# A helical minibinder against Neisseria DnaJ

The surface that the binder covered on its target, the molecular chaperone DnaJ from Neisseria, was made of a helix face, the start of another helix and the adjoining loops. Arginines and lysines lay there beside valines, methionines and polar side chains.

Target sequence: MTIDGLLEYWARWATARDDGGLGYGSSRLNVLMGGGVACGSGNNLPYGIDGDAVAMTVNNYIARQRPVMAAIIKQEYLHGGSQTIKAQRVSQQCGVMVSAQNYRVTLHRAVKKMQLHPEIAMLLQKLS

Starting binder, 90 residues: SSKLVELAEDYFEKAAKNGGKGLEEAVKFYLNFAKQNENDPSVFFTAVLSLADVLEGHDKTELIEFLKKYLDHKNQDIRDFVKVILKEVQ

Structure prediction before any mutation:
């Protein structure tokens, strides 16, 4: 699994929790896909892998990061829009001006450092 | 140029682990690199963010004093970035 795939998995898990406890991929993916086949993303994991534990590991990593970095990762993977709009939302959430260039550099670094972090690298290896 | 900073991060994170001379070397490297690239926001941001990561749990006084010099920089993106980092590290 790529780091982008892991973050998308986490995003689906995080979104499902925000919908008042609806199951991860089933209800949420149907809404996103316009009523298509229920998402098997949690079931796309190798046998014996706890999908909630995987998502929680990613979630806890993001929560430990600096507030602006955490907000940028969340904005990128949970929400749509142009990079300029995303930077504006992060600026409003964090109470500081975050330019589109700051957003882009911070996001690029965050993703690269995450895939090299020992816990995350282990997950990427297991989920290959 | 951003690639050079990324390649050095693992070395300096390990060198700074116990503080002391390794931490001093990291501060010198990243601050000099940021200063040499102060008109290239992408490189400047990367150098400053890398040093902030290396200094997690350590004294940040030199980084803070360095960044304050850039609060009046001609480029608005540099000024805005410096304000973000100063808020986060103080």
């Amino acid at each position: 699994m790529t780091i982008d795939g892991l973050l998308e998995y986490w995003a689906r898990w995080a979104t499902a929790r925000d919908d008042g406890g609806l199951g991860y991929g089933s209800s949420r993916l149907n809404v996103l896909m316009g009523g298509g086949v229920a998402c098997g993303s949690g079931n796309n994991l190798p046998y014996g892998i706890d999908g909630d534990a995987v998502a929680m590991t990613v979630n806890n990593y993001i929560a430990r990061q600096r507030p602006v970095m955490a907000a940028i990762i969340k904005q990128e993977y949970l929400h749509g829009g142009s990079q300029t709009i995303k930077a504006q939302r992060v600026s409003q959430q964090c109470g500081v001006m975050v330019s589109a260039q700051n957003y882009r550099v911070t996001l690029h670094r965050a993703v690269k450092k995450m895939q090299l972090h020992p816990e995350i690298a282990m997950l990427l290896q297991k989920l290959s | 140029s951003s690639k050079l900073v990324e390649l050095a991060e693992d070395y300096f994170e390990k060198a700074a682990k116990n503080g002391g001379k390794g931490l001093e070397e990291a501060v010198k490297f990243y601050l000099n690199f940021a200063k040499q690239n102060e008109n290239d926001p992408s490189v400047f941001f990367t150098a400053v963010l890398s040093l902030a990561d290396v200094l997690e749990g350590h004294d940040k006084t030199e980084l803070i004093e360095f960044l304050k010099k850039y609060l009046d920089h001609k480029n608005q993106d540099i000024r805005d970035f410096v304000k973000v980092i100063l808020k986060e590290v103080q």

Every structure and outcome here was computed, and no affinity was measured. Each variant was made from the running best, initially the starting binder, and compared with it. Replacements were always in the binder, whose first, third and fifth helices faced the target.

## Phenylalanine 45 to methionine

Phe45, on the binder's third helix, packed against the target's Gln101, Asn102 and Val105. With methionine in its place, predicted binding was greatly improved, and this variant became the running best.

Met45 touched the same residues, and the binder's Asp77 gained a contact with the target's Ser99. A flexible chain may have fitted this partly polar patch more comfortably than a rigid ring.

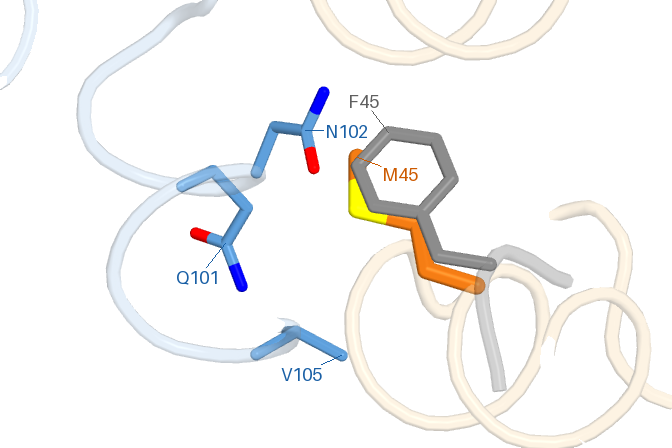
Phenylalanine 45 to methionine beside Gln101, Asn102 and Val105, with the old side chain gray, the new one orange and the target's residues blue. In every panel, a dashed line is a polar contact in that particular model; a bond that most other predictions lack is treated as absent in the text.

## Serine 50 to isoleucine

Further along that helix, Ser50 made a hydrogen bond to the target's Arg109. The isoleucine variant ranked far worse and was dropped.

It had no reliably predicted binding position. A bulky, branched side chain may have crowded the space that Arg109 needed.

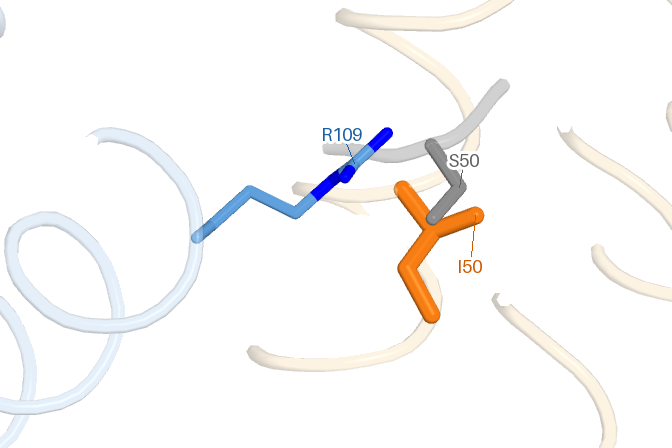
Serine 50 to isoleucine, with the target's Arg109.

## Valine 5 to isoleucine and leucine 49 to asparagine

Val5, on the first helix, had no lasting contact with the target, while Leu49, on the third, rested against its Arg109. The pair of replacements came out behind in the prediction and was set aside.

Ile5 also made no consistent contact. Asn49 hydrogen-bonded to the target's Arg66 instead of packing on Arg109, and the binder's Glu6 lost its hold on the target's Lys112. Neither replacement could be blamed individually.

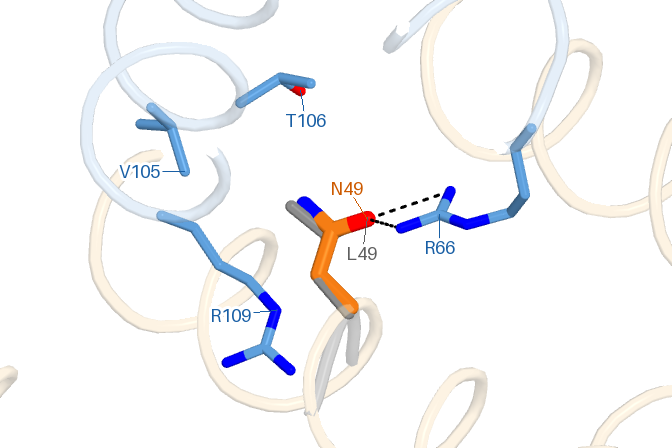
Leucine 49 to asparagine, with the target's Arg66, Val105, Thr106 and Arg109.

## Leucine 49 to glutamine and phenylalanine 81 to tryptophan

Leu49 again started against the target's Arg109, and Phe81, on the fifth helix, lay against its Asn102. The result was a large predicted loss, so both original residues stayed.

Gln49 kept the Arg109 contact and hydrogen-bonded to Thr106, while Trp81 bonded to Asn102 and reached Val105. Meanwhile, the binder's Met45 lost touch with the target's Gln101. The larger ring might have disturbed nearby packing, but the contacts did not readily explain so large a loss.

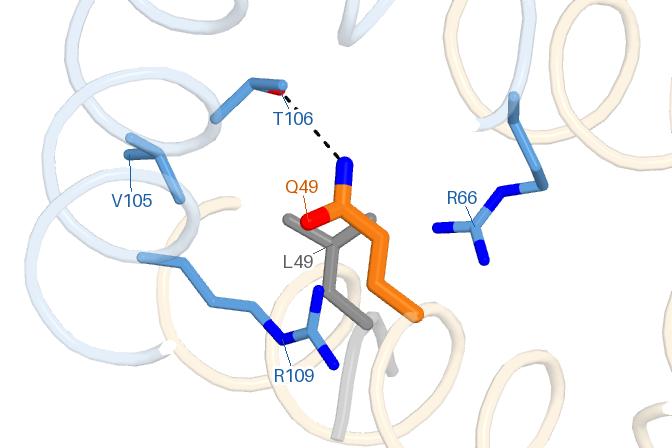
Leucine 49 to glutamine, with the target's Arg66, Val105, Thr106 and Arg109.

## Serine 50 to glycine

This replacement removed the hydroxyl of Ser50, the residue that hydrogen-bonded to the target's Arg109. The variant ranked better and took over as the running best.

Gly50 only grazed Arg109, but the binder's Glu13 now formed a salt bridge with that arginine, and Leu49 reached the target's Val105. The target's Lys112 switched partners from Glu6 to Glu9. Taken with the isoleucine result, this suggested that room at position 50 mattered more than a hydrogen bond.

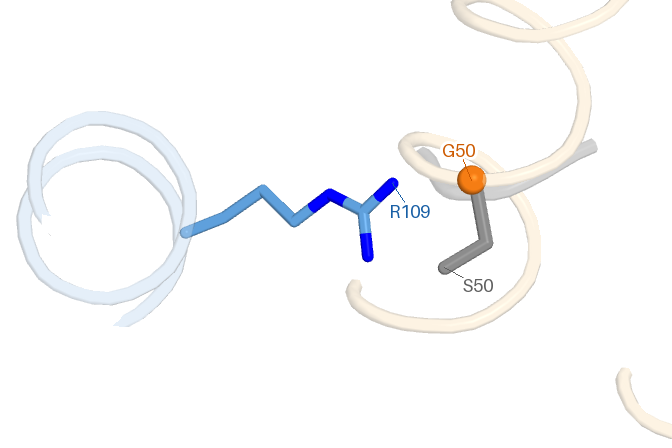
Serine 50 to glycine, with the target's Arg109.

## Aspartate 53 to threonine

Asp53, on the third helix, formed salt bridges with the target's Arg66, Arg109 and Lys113. Threonine here sharply reduced predicted binding and was not kept.

The prediction no longer settled on a dependable complex. A neutral side chain could not balance that cluster of positive charges, which was the likely cause.

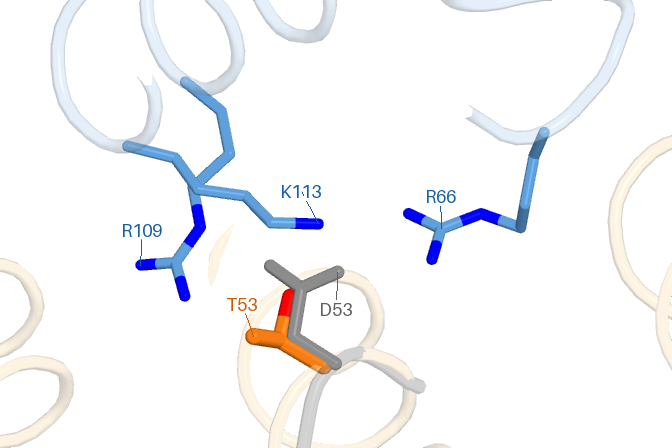
Aspartate 53 to threonine, laid onto the earlier design's pose, with the target's Arg66, Arg109 and Lys113.

## Glutamate 6 to glutamine and glutamate 13 to tyrosine

On the first helix, Glu6 just brushed the target's Lys112, and Glu13 paired with its Arg109. This variant fell far behind in the prediction, leaving the running best in place.

No convincing arrangement of the complex emerged. Removing two negative charges opposite a basic surface was a plausible cause, although their separate effects and that of the tyrosine's bulk remained unknown.

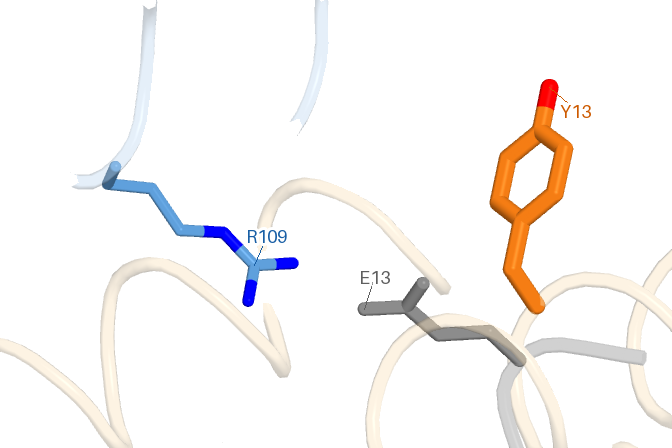
Glutamate 13 to tyrosine, laid onto the earlier design's pose, with the target's Arg109.

## Threonine 46 to tyrosine and lysine 87 to tyrosine

Thr46, on the third helix, scarcely reached the target's Val105, and Lys87, on the fifth, lay against its Val96. Together the two tyrosines brought a predicted gain, and both entered the running best.

Tyr46 packed against Val105, His108 and Arg109 and hydrogen-bonded to Arg109 and Lys112. Tyr87 covered both Val68 and Val96. The binder's Ser42 also gained a hydrogen bond to the target's Gln101, and Glu88 gained one to the backbone of Met69. The rings probably helped by covering more surface, though the credit belonged to the pair.

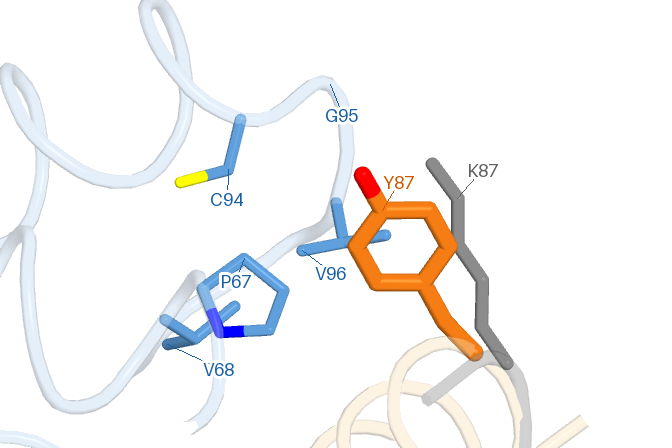
Lysine 87 to tyrosine, with the target's Pro67, Val68, Cys94, Gly95 and Val96.

## Serine 1 to methionine and serine 42 to glutamate

Ser1, at the binder's tip, had no regular target contact, while Ser42, on the third helix, hydrogen-bonded to the target's Gln101. Predicted binding was essentially unchanged, and the running best stood.

Met1 found no steady partner. Glu42 exchanged the hydrogen bond for a salt bridge with the target's Arg104 and packing on Val105, apparently an even trade.

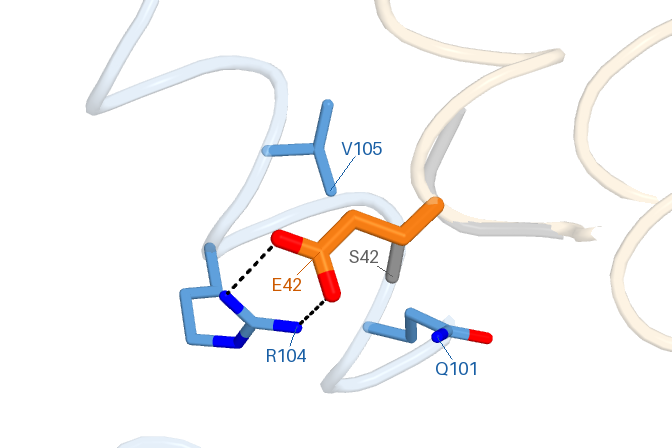
Serine 42 to glutamate, with the target's Gln101, Arg104 and Val105.

## Leucine 49 to aspartate and valine 84 to glutamine

By now Leu49 packed against the target's Val105, Thr106 and Arg109, and Val84, on the fifth helix, against its Val68 and Val96. The doubly replaced binder ranked much worse and was discarded.

Asp49 formed salt bridges with Arg66 and Arg109 but left Val105 and Thr106, and Gln84 kept only Val68. The binder's Met45 lost its Gln101 contact, and Tyr46 its bond to Lys112. The new salt bridges perhaps could not repay the cost of placing two polar groups where nonpolar ones had packed.

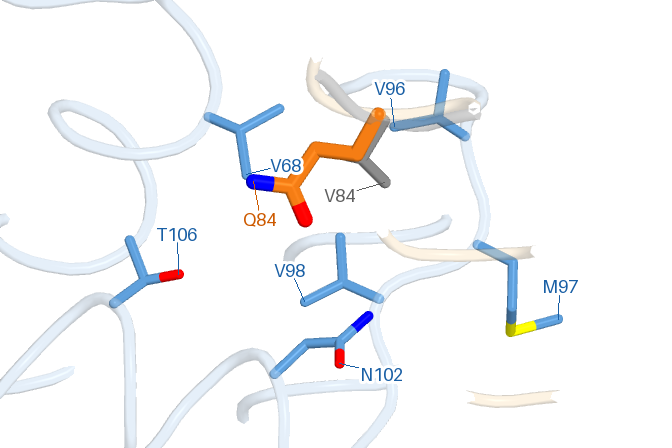
Valine 84 to glutamine, with the target's Val68, Val96, Met97, Val98, Asn102 and Thr106.

## Leucine 49 to methionine

Here Leu49, against the target's Val105, Thr106 and Arg109, gave way to another nonpolar residue. Predicted binding was reduced, and leucine was retained.

Met49 kept those partners and added a backbone hydrogen bond to Arg109. However, the binder lost the salt bridges from Glu9 to Lys112 and from Glu13 to Arg109, along with the packing of Tyr46 on His108. The longer chain may have nudged the neighboring contacts out of alignment.

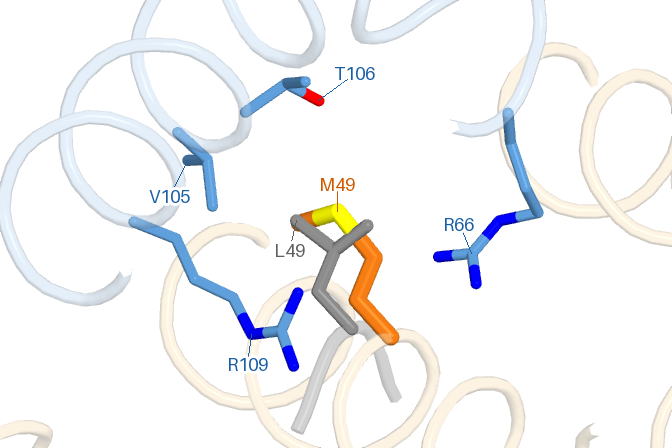
Leucine 49 to methionine, with the target's Arg66, Val105, Thr106 and Arg109.

## Serine 1 to methionine

Ser1, which had no stable partner on the target, was now replaced on its own. The variant ranked about level with the running best and was not adopted.

Met1 made no lasting contact either, as suited a position away from the interface.

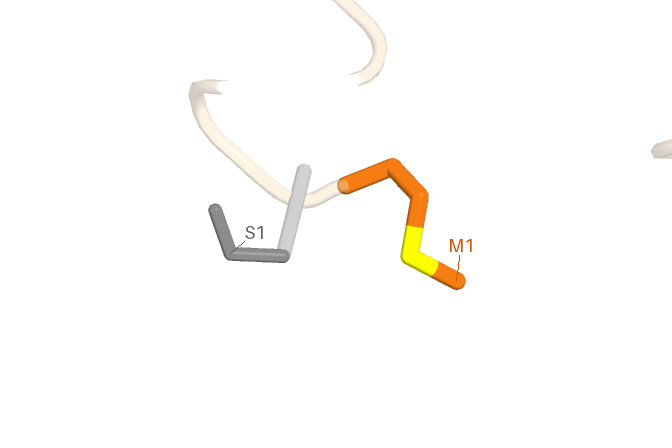
Serine 1 to methionine, with the old binder laid onto the new pose and no target residue close enough to be drawn.

## Glutamate 9 to glutamine and aspartate 80 to arginine

Glu9, on the first helix, bridged to the target's Arg109 and Lys112, and Asp80, on the fifth, rested on its Met97. A large predicted loss followed, and neither replacement was carried forward.

The binder's placement on the target became uncertain. Both replacements made it less negative, which probably suited this basic surface poorly, but either could have driven the result.

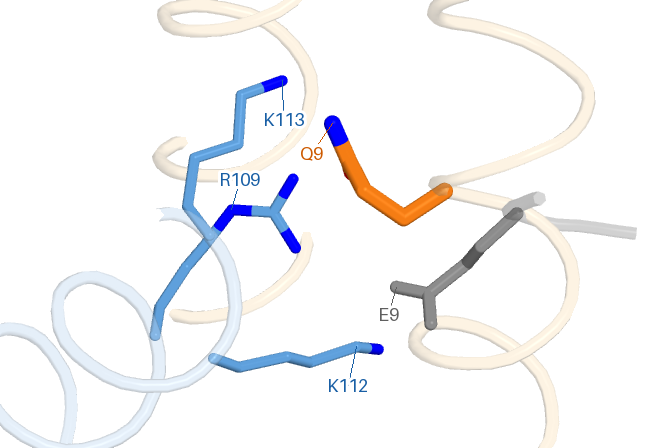
Glutamate 9 to glutamine, laid onto the earlier design's pose, with the target's Arg109, Lys112 and Lys113.

## Leucine 49 to asparagine

Asparagine returned, this time alone, in place of the leucine that packed on the target's Val105, Thr106 and Arg109. The prediction showed little difference, so the running best kept Leu49.

Asn49 hydrogen-bonded to Arg66 and Thr106 and still lay against Arg109, while the binder's Ala52 gained packing on Arg66. These contacts may have offset the lost Val105 packing. Because the surrounding binder had changed, this did not establish that Ile5 caused the earlier loss.

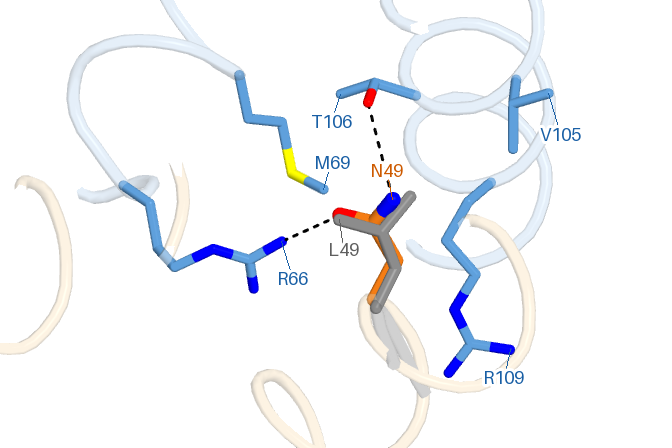
Leucine 49 to asparagine, with the target's Arg66, Met69, Val105, Thr106 and Arg109.

## Lysine 14 to alanine

Lys14 sat on the first helix without any consistent target contact. Alanine left predicted binding about the same and was not taken up.

Ala14 likewise had no regular partner. Removing a positive charge outside the interface seemed to matter little.

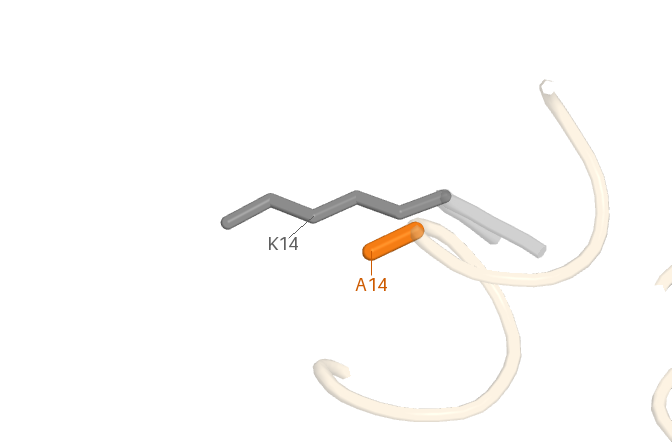
Lysine 14 to alanine, with no target residue close enough to be drawn.

## Serine 42 to glutamate

Ser42, hydrogen-bonded to the target's Gln101, was this time the only residue replaced. The variant came out neither ahead nor behind, and serine stayed.

Glu42 packed on Val105, without the Arg104 salt bridge seen earlier. That bridge therefore looked unreliable, and the position appeared to tolerate either residue.

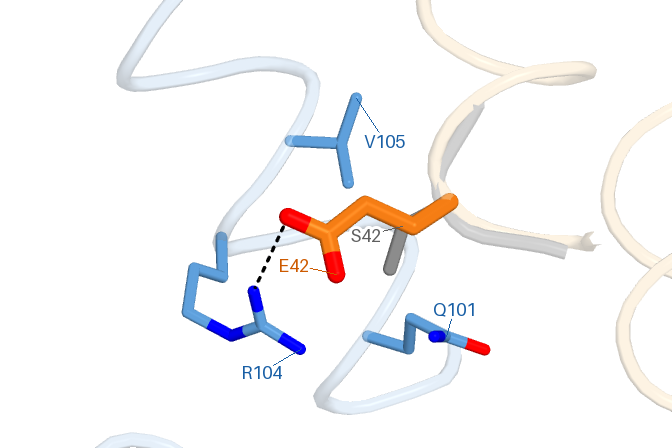
Serine 42 to glutamate, with the target's Gln101, Arg104 and Val105.

## Tyrosine 46 to phenylalanine and phenylalanine 81 to tyrosine

One ring lost a hydroxyl and another gained one. Tyr46 had packed on the target's Val105, His108 and Arg109 and hydrogen-bonded to Arg109 and Lys112, while Phe81 had rested on Asn102. The variant ranked far worse and was rejected.

Phe46 made only glancing contact with Val105, whereas Tyr81 still packed on Asn102. This suggested that the hydroxyl had anchored ring 46, although a cost from Tyr81 could not be excluded.

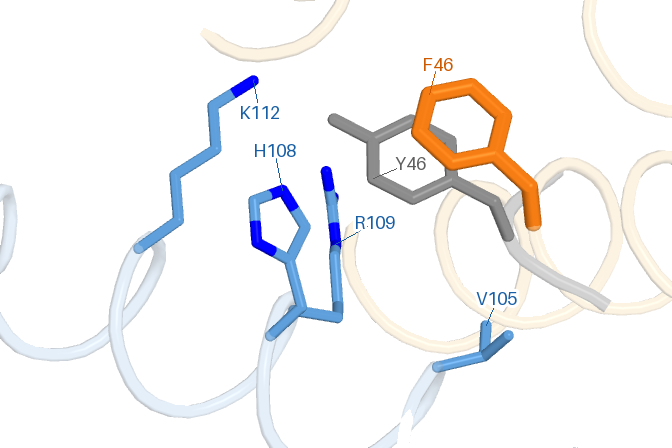
Tyrosine 46 to phenylalanine, with the target's Val105, His108, Arg109 and Lys112.

## The resulting binder

The best design overall carried four replacements: phenylalanine 45 to methionine, threonine 46 to tyrosine, serine 50 to glycine and lysine 87 to tyrosine. It ranked far better than the start, and its interface was predicted with confidence.

Its sequence: SSKLVELAEDYFEKAAKNGGKGLEEAVKFYLNFAKQNENDPSVFMYAVLGLADVLEGHDKTELIEFLKKYLDHKNQDIRDFVKVILYEVQ

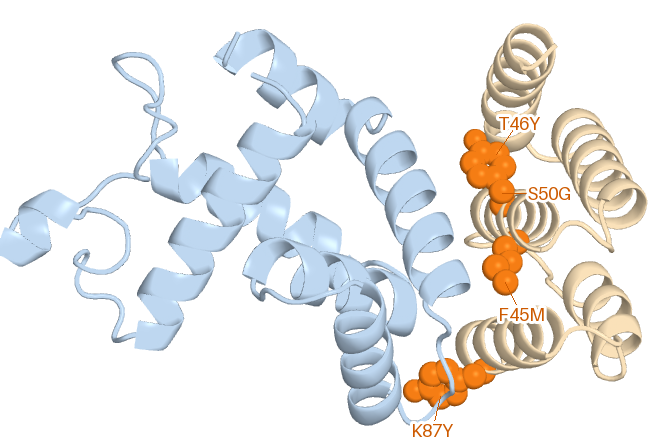
The whole final complex, with the target pale blue, the binder pale orange and the side chains that differ from the start as orange spheres.

## What the predictions favored on this target

The predictions favored acidic side chains facing the target's Arg66, Arg109 and Lys112, supplied by the binder's Glu9, Glu13, Asp53, Glu56 and Glu88. Every variant that removed one of these charges lost heavily, though only Asp53 was tested alone, and Glu56 and Glu88 were never replaced.

Along the target helix bearing Val105, they favored flexible methionine at binder position 45 and the room left by glycine at 50. Tyrosine at 46 offered both a ring and a hydrogen-bonding tip, with support only from paired replacements. Position 49 accepted leucine or, in the later binder, asparagine.

On the fifth helix, the favored design placed nonpolar Val84 and aromatic Tyr87 over the target's Val68 and Val96, and kept Phe81 against Asn102. Both variants with a larger, more polar ring at 81 ranked far worse, each alongside another replacement.

The predictions argued against bulk at 50, methionine at 49 and giving up the interface's negative charges, while the replacements at 1, 14 and 42 made little difference. New hydrogen bonds and salt bridges did not guarantee a predicted gain, particularly when existing packing was lost with them.